# Editing a minibinder against a bAvd-like domain-containing protein

The target is a bAvd-like domain-containing protein from Pseudomonadota.

Target sequence: MAITSELPIYKVAYDLLDAITDLARNMPRDFKQSIGGKLRDECVEIVTLIFRANCAREKTPHLDALIERLQVAELLLRLSRDKVLISTGQYAKAIALTDKVGKQAGGWRKYAMSPASSGSRP

Starting binder: MKKRKYAYSFQVPLEPKEGQTEEELIQATLDFQKYMVSQADDKPYEFTVTVKDGIITARAYEILN

Computed backbone of the complex, before any changes:
């Protein structure tokens, strides 16, 4: 069956991509293509995984991959801050958005895996 | 009369897992949509849930002032 959901996680993921694009644009030239490019690629993949999870009957593999890609993005953001490639404000904004996507992905994974009960049966 | 605009929706088949009632799945779907919207922004929302043709739809409407 086709899913026609319009999920809030898409909005947050788009805001993350937008924030990443802005901070990558301001990186020194050598880092735009390396760390900046990698960050953008990770965010595009994050959006792709949200779409796959939305369309797939088995959602957990895509949500697990999504959570992993978020961790990679957070690592690259931390590296960018540590190398002073982005401002503290840019880091704080982007990391807050990754946290929002991560919480939604985790909640979605939990919902998709909802067990029937916590072991209380007659 | 309140003013609102459609913002988000979430749809799943009405197919409860073993040991889950239809009412439990519908409530879980509504609760999940509320949680997801709460993580997106701080705007006020109104939620509805409907079931048609075996599909649960949880909708979020932004409350306008």

All structures and binding effects here are computed estimates that only experiments could confirm.

## Mutant 1

Q: The starting binder is our baseline. Its helix residue Gln39 rests against target Lys103 and Gln104, while Ala40 grazes target Pro8, Val12, Lys100 and Gln104. How would Q39E + A40F change the interaction?

A: It is predicted to weaken it greatly, leaving no reliable bound pose. The ring may be too bulky or the charge unwelcome, but the pairing hides which.

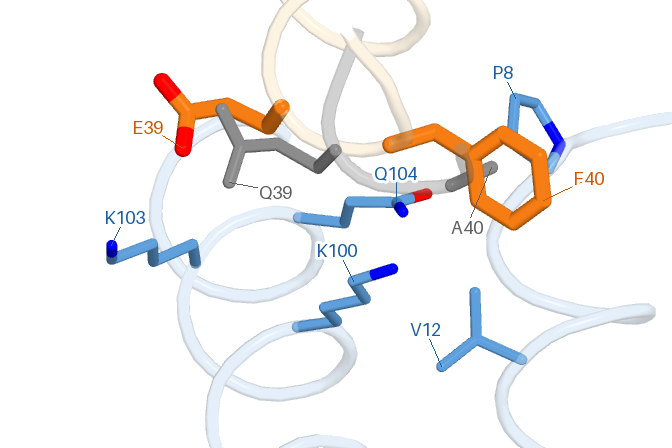
Q39E + A40F, with old side chains gray and new ones orange, beside target Pro8, Val12, Lys100, Lys103 and Gln104 in blue. Dashes in these pictures mark polar contacts in a single prediction; the text counts only contacts that most of the models share.

## Mutant 2

Q: Phe32, on the binder's helix, lies against target Gly107, Trp108 and Tyr111. With F32L, is binding tightened or loosened?

A: Loosened sharply, by the look of the prediction. No convincing complex forms. Glycine leaves a hollow on the target's helix, which a flat ring probably fills better than leucine while also meeting the aromatic neighbours.

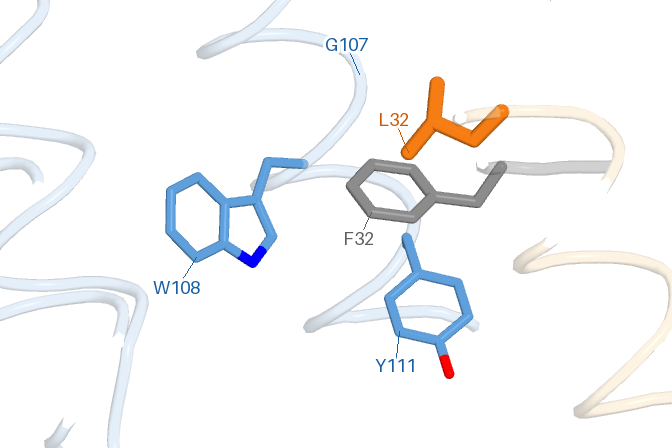
F32L, overlaid on the baseline pose, with target Gly107, Trp108 and Tyr111.

## Mutant 3

Q: Return to binder Gln39, against target Lys103 and Gln104. Does Q39D represent an improvement in binding?

A: No, a predicted regression. Asp39 still touches Lys103 and hydrogen-bonds to Gln104, as does the backbone of binder Met36. These new bonds may not repay the loss of glutamine's longer, neutral side chain.

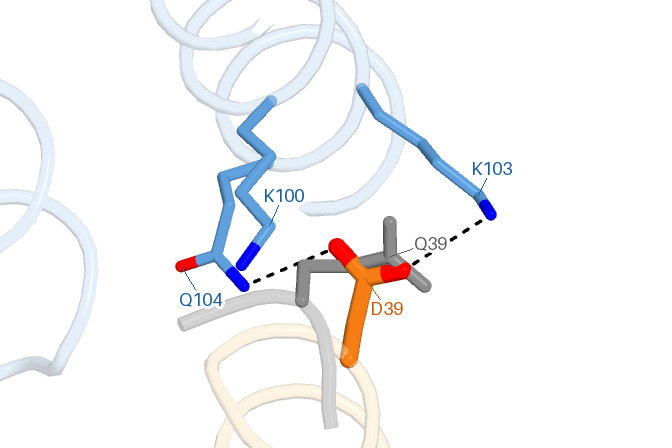
Q39D with target Lys100, Lys103 and Gln104.

## Mutant 4

Q: On the binder's first strand, Tyr6 touches and hydrogen-bonds to target Glu6. On its helix, Met36 nestles among target Pro8, Ile9 and Gln104. What does Y6L + M36R do to affinity?

A: It reduces computed affinity severely, and the binder finds no dependable placement. Leucine cannot make tyrosine's hydrogen bond, and arginine brings charge to a largely nonpolar patch. Either could be responsible.

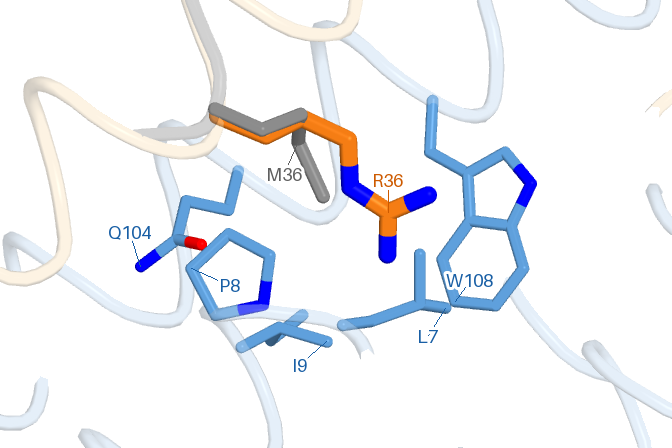
M36R, overlaid on the baseline pose, near target Pro8, Ile9, Gln104 and Trp108.

## Mutant 5

Q: Binder Glu18, in a loop, brushes target Ala116, and binder Ala40 sits lightly by target Pro8 and Val12. How would E18N + A40K change the interaction?

A: It would be expected to weaken it greatly. With no trustworthy pose to inspect, we can only suspect that a long, charged lysine suits those nonpolar neighbours poorly.

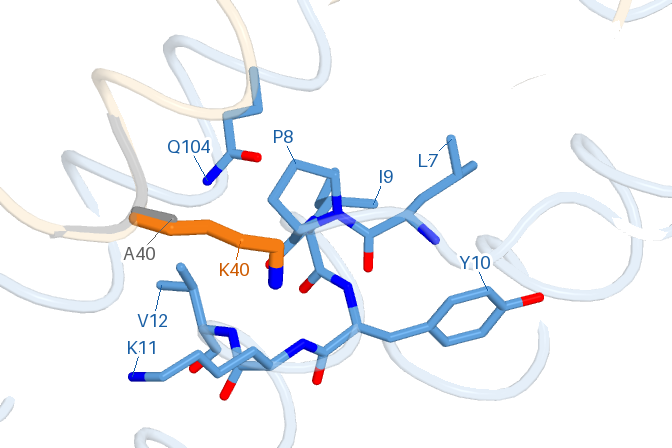
A40K, overlaid on the baseline pose, near target Pro8, Lys11, Val12 and Gln104.

## Mutant 6

Q: Along the binder's helix, Thr29 hydrogen-bonds to target Tyr111, and Met36 meets target Pro8, Ile9 and Gln104. Does T29Y + M36L tighten or loosen binding?

A: It loosens modelled binding drastically, and the pose becomes uncertain. Tyrosine might crowd Tyr111, or branched leucine might fit less well than flexible methionine.

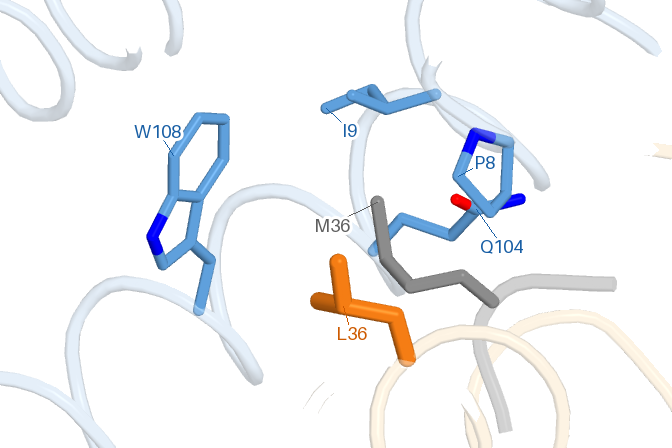
M36L with target Pro8, Ile9, Gln104 and Trp108.

## Mutant 7

Q: Ser9, on the binder's strand, bonds to the backbone of target Glu6 through both its backbone and its hydroxyl. Binder Ala40 skims target Pro8 and Val12. Is S9T + A40D an improvement?

A: No, a large predicted regression, without a credible complex. Burying aspartate against nonpolar groups could be costly, though threonine may contribute.

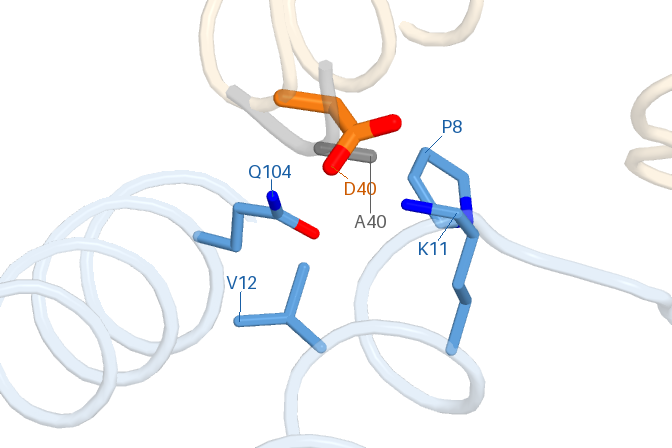
A40D with target Pro8, Lys11, Val12 and Gln104.

## Mutant 8

Q: The binder's strand residue Phe10 contacts target Leu7 and Tyr111, and its Gln39 contacts target Lys103 and Gln104. What does F10H + Q39D do to affinity?

A: It leaves predicted affinity about the same, so the baseline stays. His10 keeps Leu7 and hydrogen-bonds to target Ser5 and Tyr111, while Asp39 forms a salt bridge with Lys103. Binder Thr29 and Tyr35 lose their hydrogen bonds to the target. Since Q39D alone is unfavorable, histidine may be compensating.

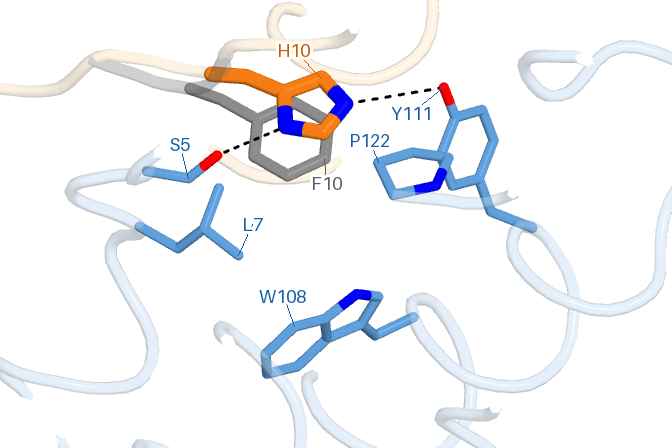
F10H with target Ser5, Leu7, Trp108 and Tyr111.

## Mutant 9

Q: Binder Ser9 pairs with target Glu6, and binder Phe32 covers target Gly107, Trp108 and Tyr111. How would S9T + F32I change the interaction?

A: It is computed to weaken it. The pose shifts, though Ile32 reaches the same residues. Thr9 keeps the backbone pairing and touches target Ala2, but lacks serine's side-chain bond. That loss or the missing ring may be the cost.

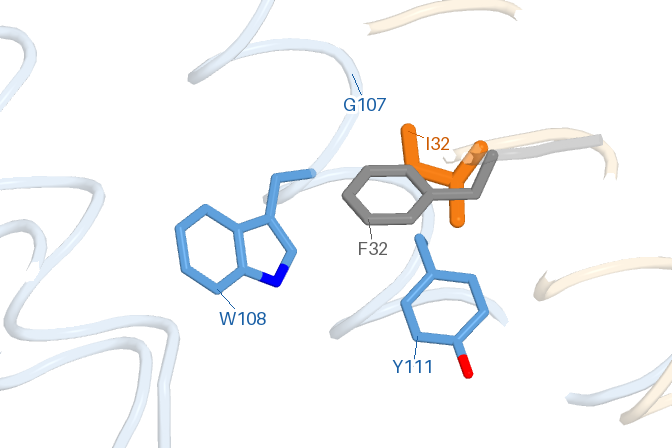
F32I with target Gly107, Trp108 and Tyr111.

## Mutant 10

Q: Tyr8, on the binder's strand, spreads across target Glu6, Leu7, Pro8 and Lys11. With Y8E, is binding tightened or loosened?

A: Loosened greatly, the prediction suggests, with no well-defined pose. Glutamate probably cannot replace the ring's broad surface, and Glu6 may repel it.

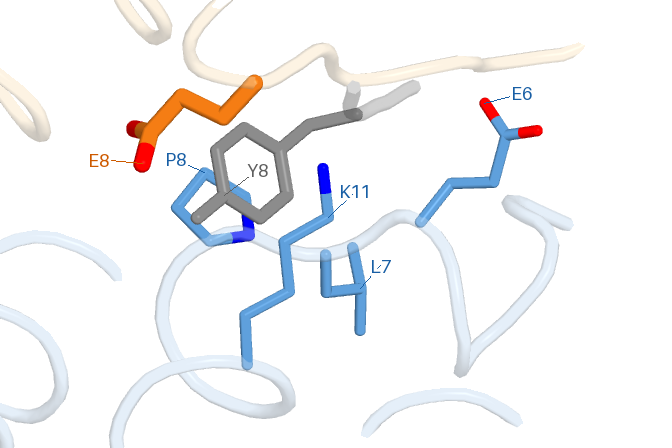
Y8E with target Glu6, Leu7, Pro8 and Lys11.

## Mutant 11

Q: Take binder Ser9, bonded to target Glu6, together with binder Gln39, against target Lys103 and Gln104. Does S9T + Q39D improve binding?

A: No, it is a modelled regression. Thr9 retains only the backbone pairing. Asp39 bonds to Gln104 but leaves Lys103, and binder Met36 loses Gln104. Q39D alone also falls behind, so threonine's share is unclear.

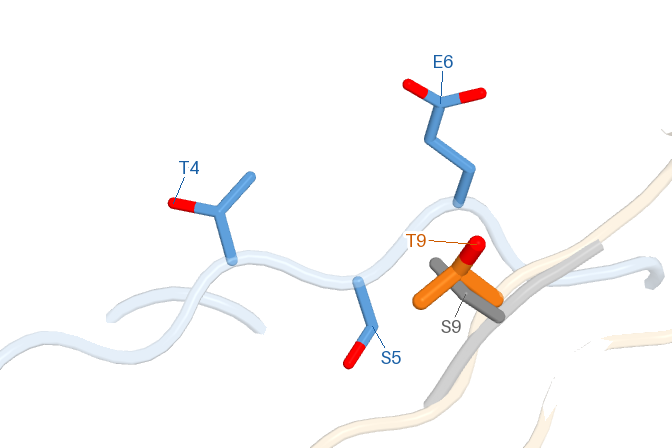
S9T with target Thr4, Ser5 and Glu6.

## Mutant 12

Q: The binder's loop residue Lys17 just reaches target Ser114, and its Ala40 lightly meets target Pro8 and Val12. What does K17F + A40V do to affinity?

A: It reduces expected affinity steeply, and no reliable arrangement emerges. Both edits add nonpolar surface, but the faint original contacts do not explain the result.

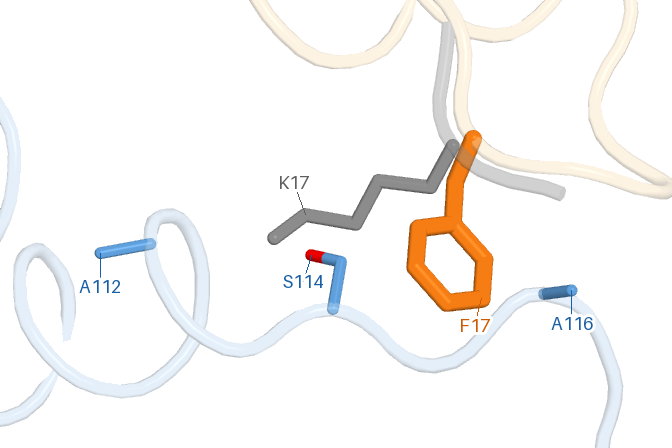
K17F, overlaid on the baseline pose, with target Ala112, Ser114 and Ala116.

## Mutant 13

Q: Binder Glu18 has only that glancing loop contact with target Ala116. How would E18Q change the interaction?

A: It likely wouldn't, according to the prediction, and the baseline stays. Gln18 makes no lasting contact, while binder Gln20 settles against Ala116. The charge here seems dispensable.

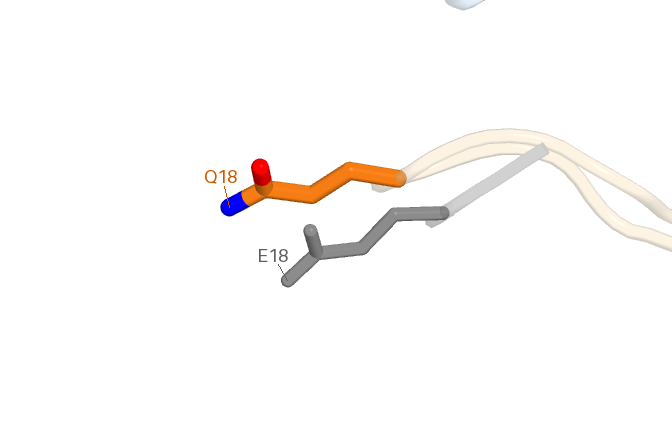
E18Q, with no target residue near enough to draw.

## Mutant 14

Q: On the binder's strand, Ser9 bonds to target Glu6, and the backbone of Gln11 bonds to target Ser5. With S9F + Q11Y, is binding tightened or loosened?

A: Predicted binding is far looser, with no convincing pose. Two large rings may obstruct the close approach that backbone pairing needs, and serine's hydroxyl is gone too.

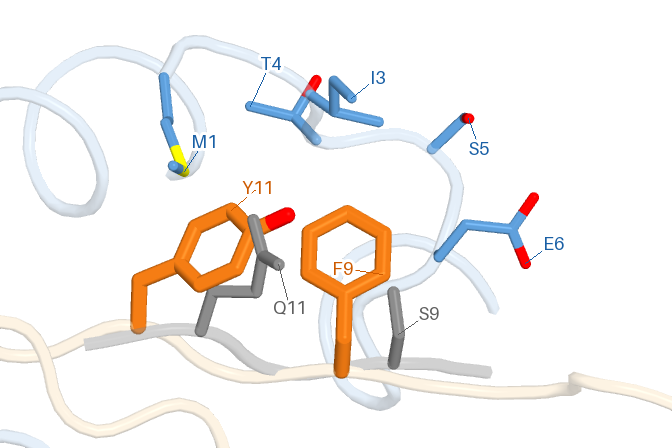
S9F + Q11Y with target Met1, Ile3, Thr4, Ser5 and Glu6.

## Mutant 15

Q: Binder Ala40 scarcely reaches target Pro8, Val12, Lys100 and Gln104. Does A40V alone represent an improvement?

A: Yes, a predicted improvement, and it becomes the baseline. Val40 presses against Pro8 and Val12, and its backbone bonds to Lys100. Elsewhere, binder Phe10 gains target Trp108 and binder Glu15 forms a salt bridge with target Arg57, although binder Tyr8 and Met36 lose some packing.

Valine probably fills space that alanine leaves empty, without a charge or a bulky ring. This also points to K17F as the liability in mutant 12.

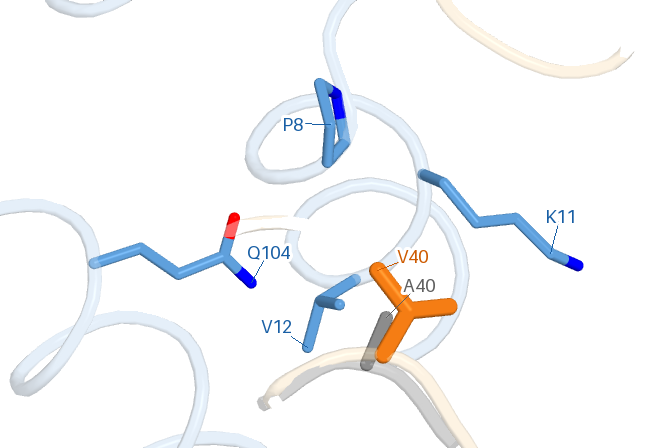
A40V with target Pro8, Lys11, Val12 and Gln104.

## Mutant 16

Q: In this baseline, binder Phe10 touches target Leu7, Trp108 and Tyr111. What does F10M do to affinity?

A: It reduces predicted affinity. Met10 only grazes Leu7 and Tyr111, and binder Glu15 loses its salt bridge. A ring seems to suit this site, consistent with histidine being tolerated earlier.

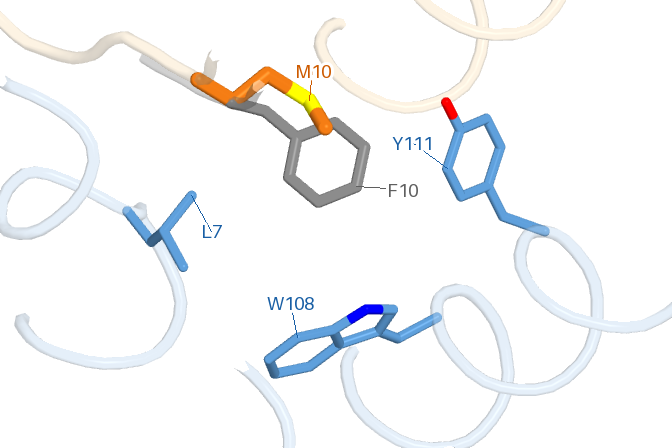
F10M with target Leu7, Trp108 and Tyr111.

## Mutant 17

Q: The binder's loop residue Glu15 pairs with target Arg57, and its Val40 sits against target Pro8 and Val12. How would E15H + V40E change the interaction?

A: It would greatly weaken the modelled interaction, leaving no dependable pose. Losing the salt bridge and charging a nonpolar contact are both plausible causes.

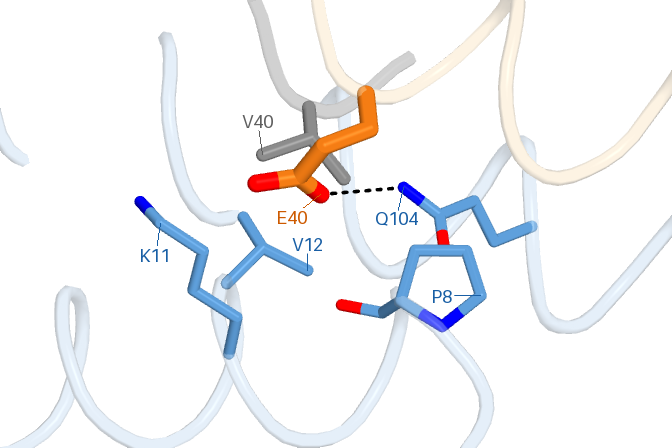
V40E with target Pro8, Lys11, Val12 and Gln104.

## Mutant 18

Q: The binder's own Val12, on its strand, leans on target Tyr111, which its helix residue Ala28 hardly reaches. With V12T + A28K, is binding tightened or loosened?

A: Tightened, by the look of the prediction, and both edits are kept. Lys28 lies along Tyr111 and hydrogen-bonds to its backbone, while Thr12 only brushes it. Binder Thr29 adds packing against Tyr111, and binder Met36 regains target Ile9. Lysine's reach may explain the gain, but neither edit is tested alone.

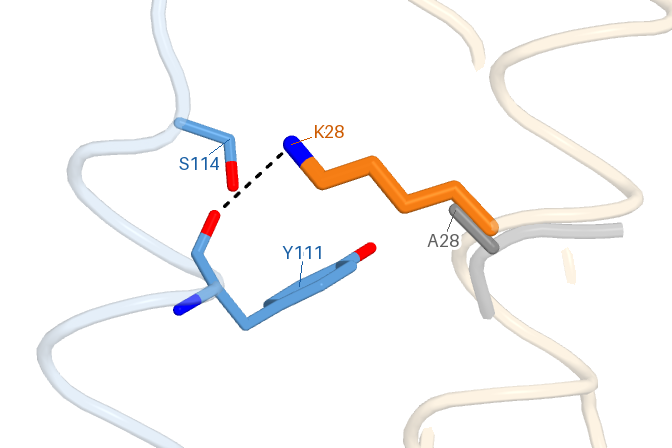
A28K with target Tyr111 and Ser114.

## What the predictions favor

The best design carries V12T + A28K + A40V and is predicted to bind far better than the start, with a confidently modelled interface.

Final binder: MKKRKYAYSFQTPLEPKEGQTEEELIQKTLDFQKYMVSQVDDKPYEFTVTVKDGIITARAYEILN

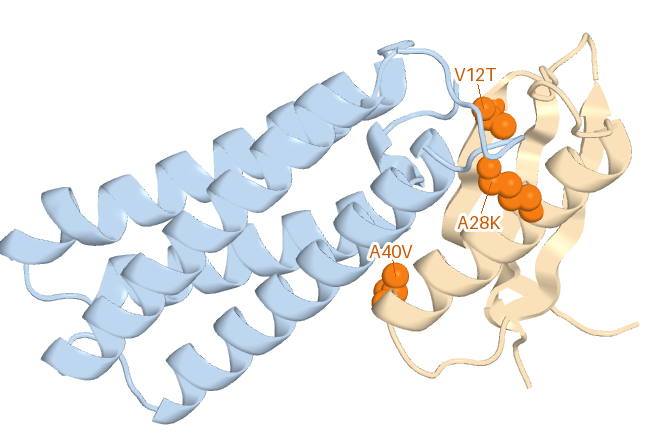
The final complex, with the target pale blue, the binder pale orange and the side chains from V12T + A28K + A40V as orange spheres.

On the binder's helix, the predictions favor an aromatic ring at 32 against target Gly107, Trp108 and Tyr111, and a compact nonpolar valine at 40 against target Pro8 and Val12. Between them, glutamine is preferred to aspartate at 39, and Met36 is retained, though never edited alone. Binder Lys28, introduced alongside Thr12, joins Thr29 in packing and hydrogen bonding at target Tyr111.

On the binder's strand, they favor rings at 8 and 10 and a small serine at 9, which pairs with target Glu6. In the loop, binder Glu15 offers an acid to target Arg57.

They argue against removing the rings at binder positions 8, 10 and 32. Less certainly, because the evidence comes from paired edits, they also disfavor charge at 36 or 40 and bulky aromatics at 9, 11, 17, 29 or 40.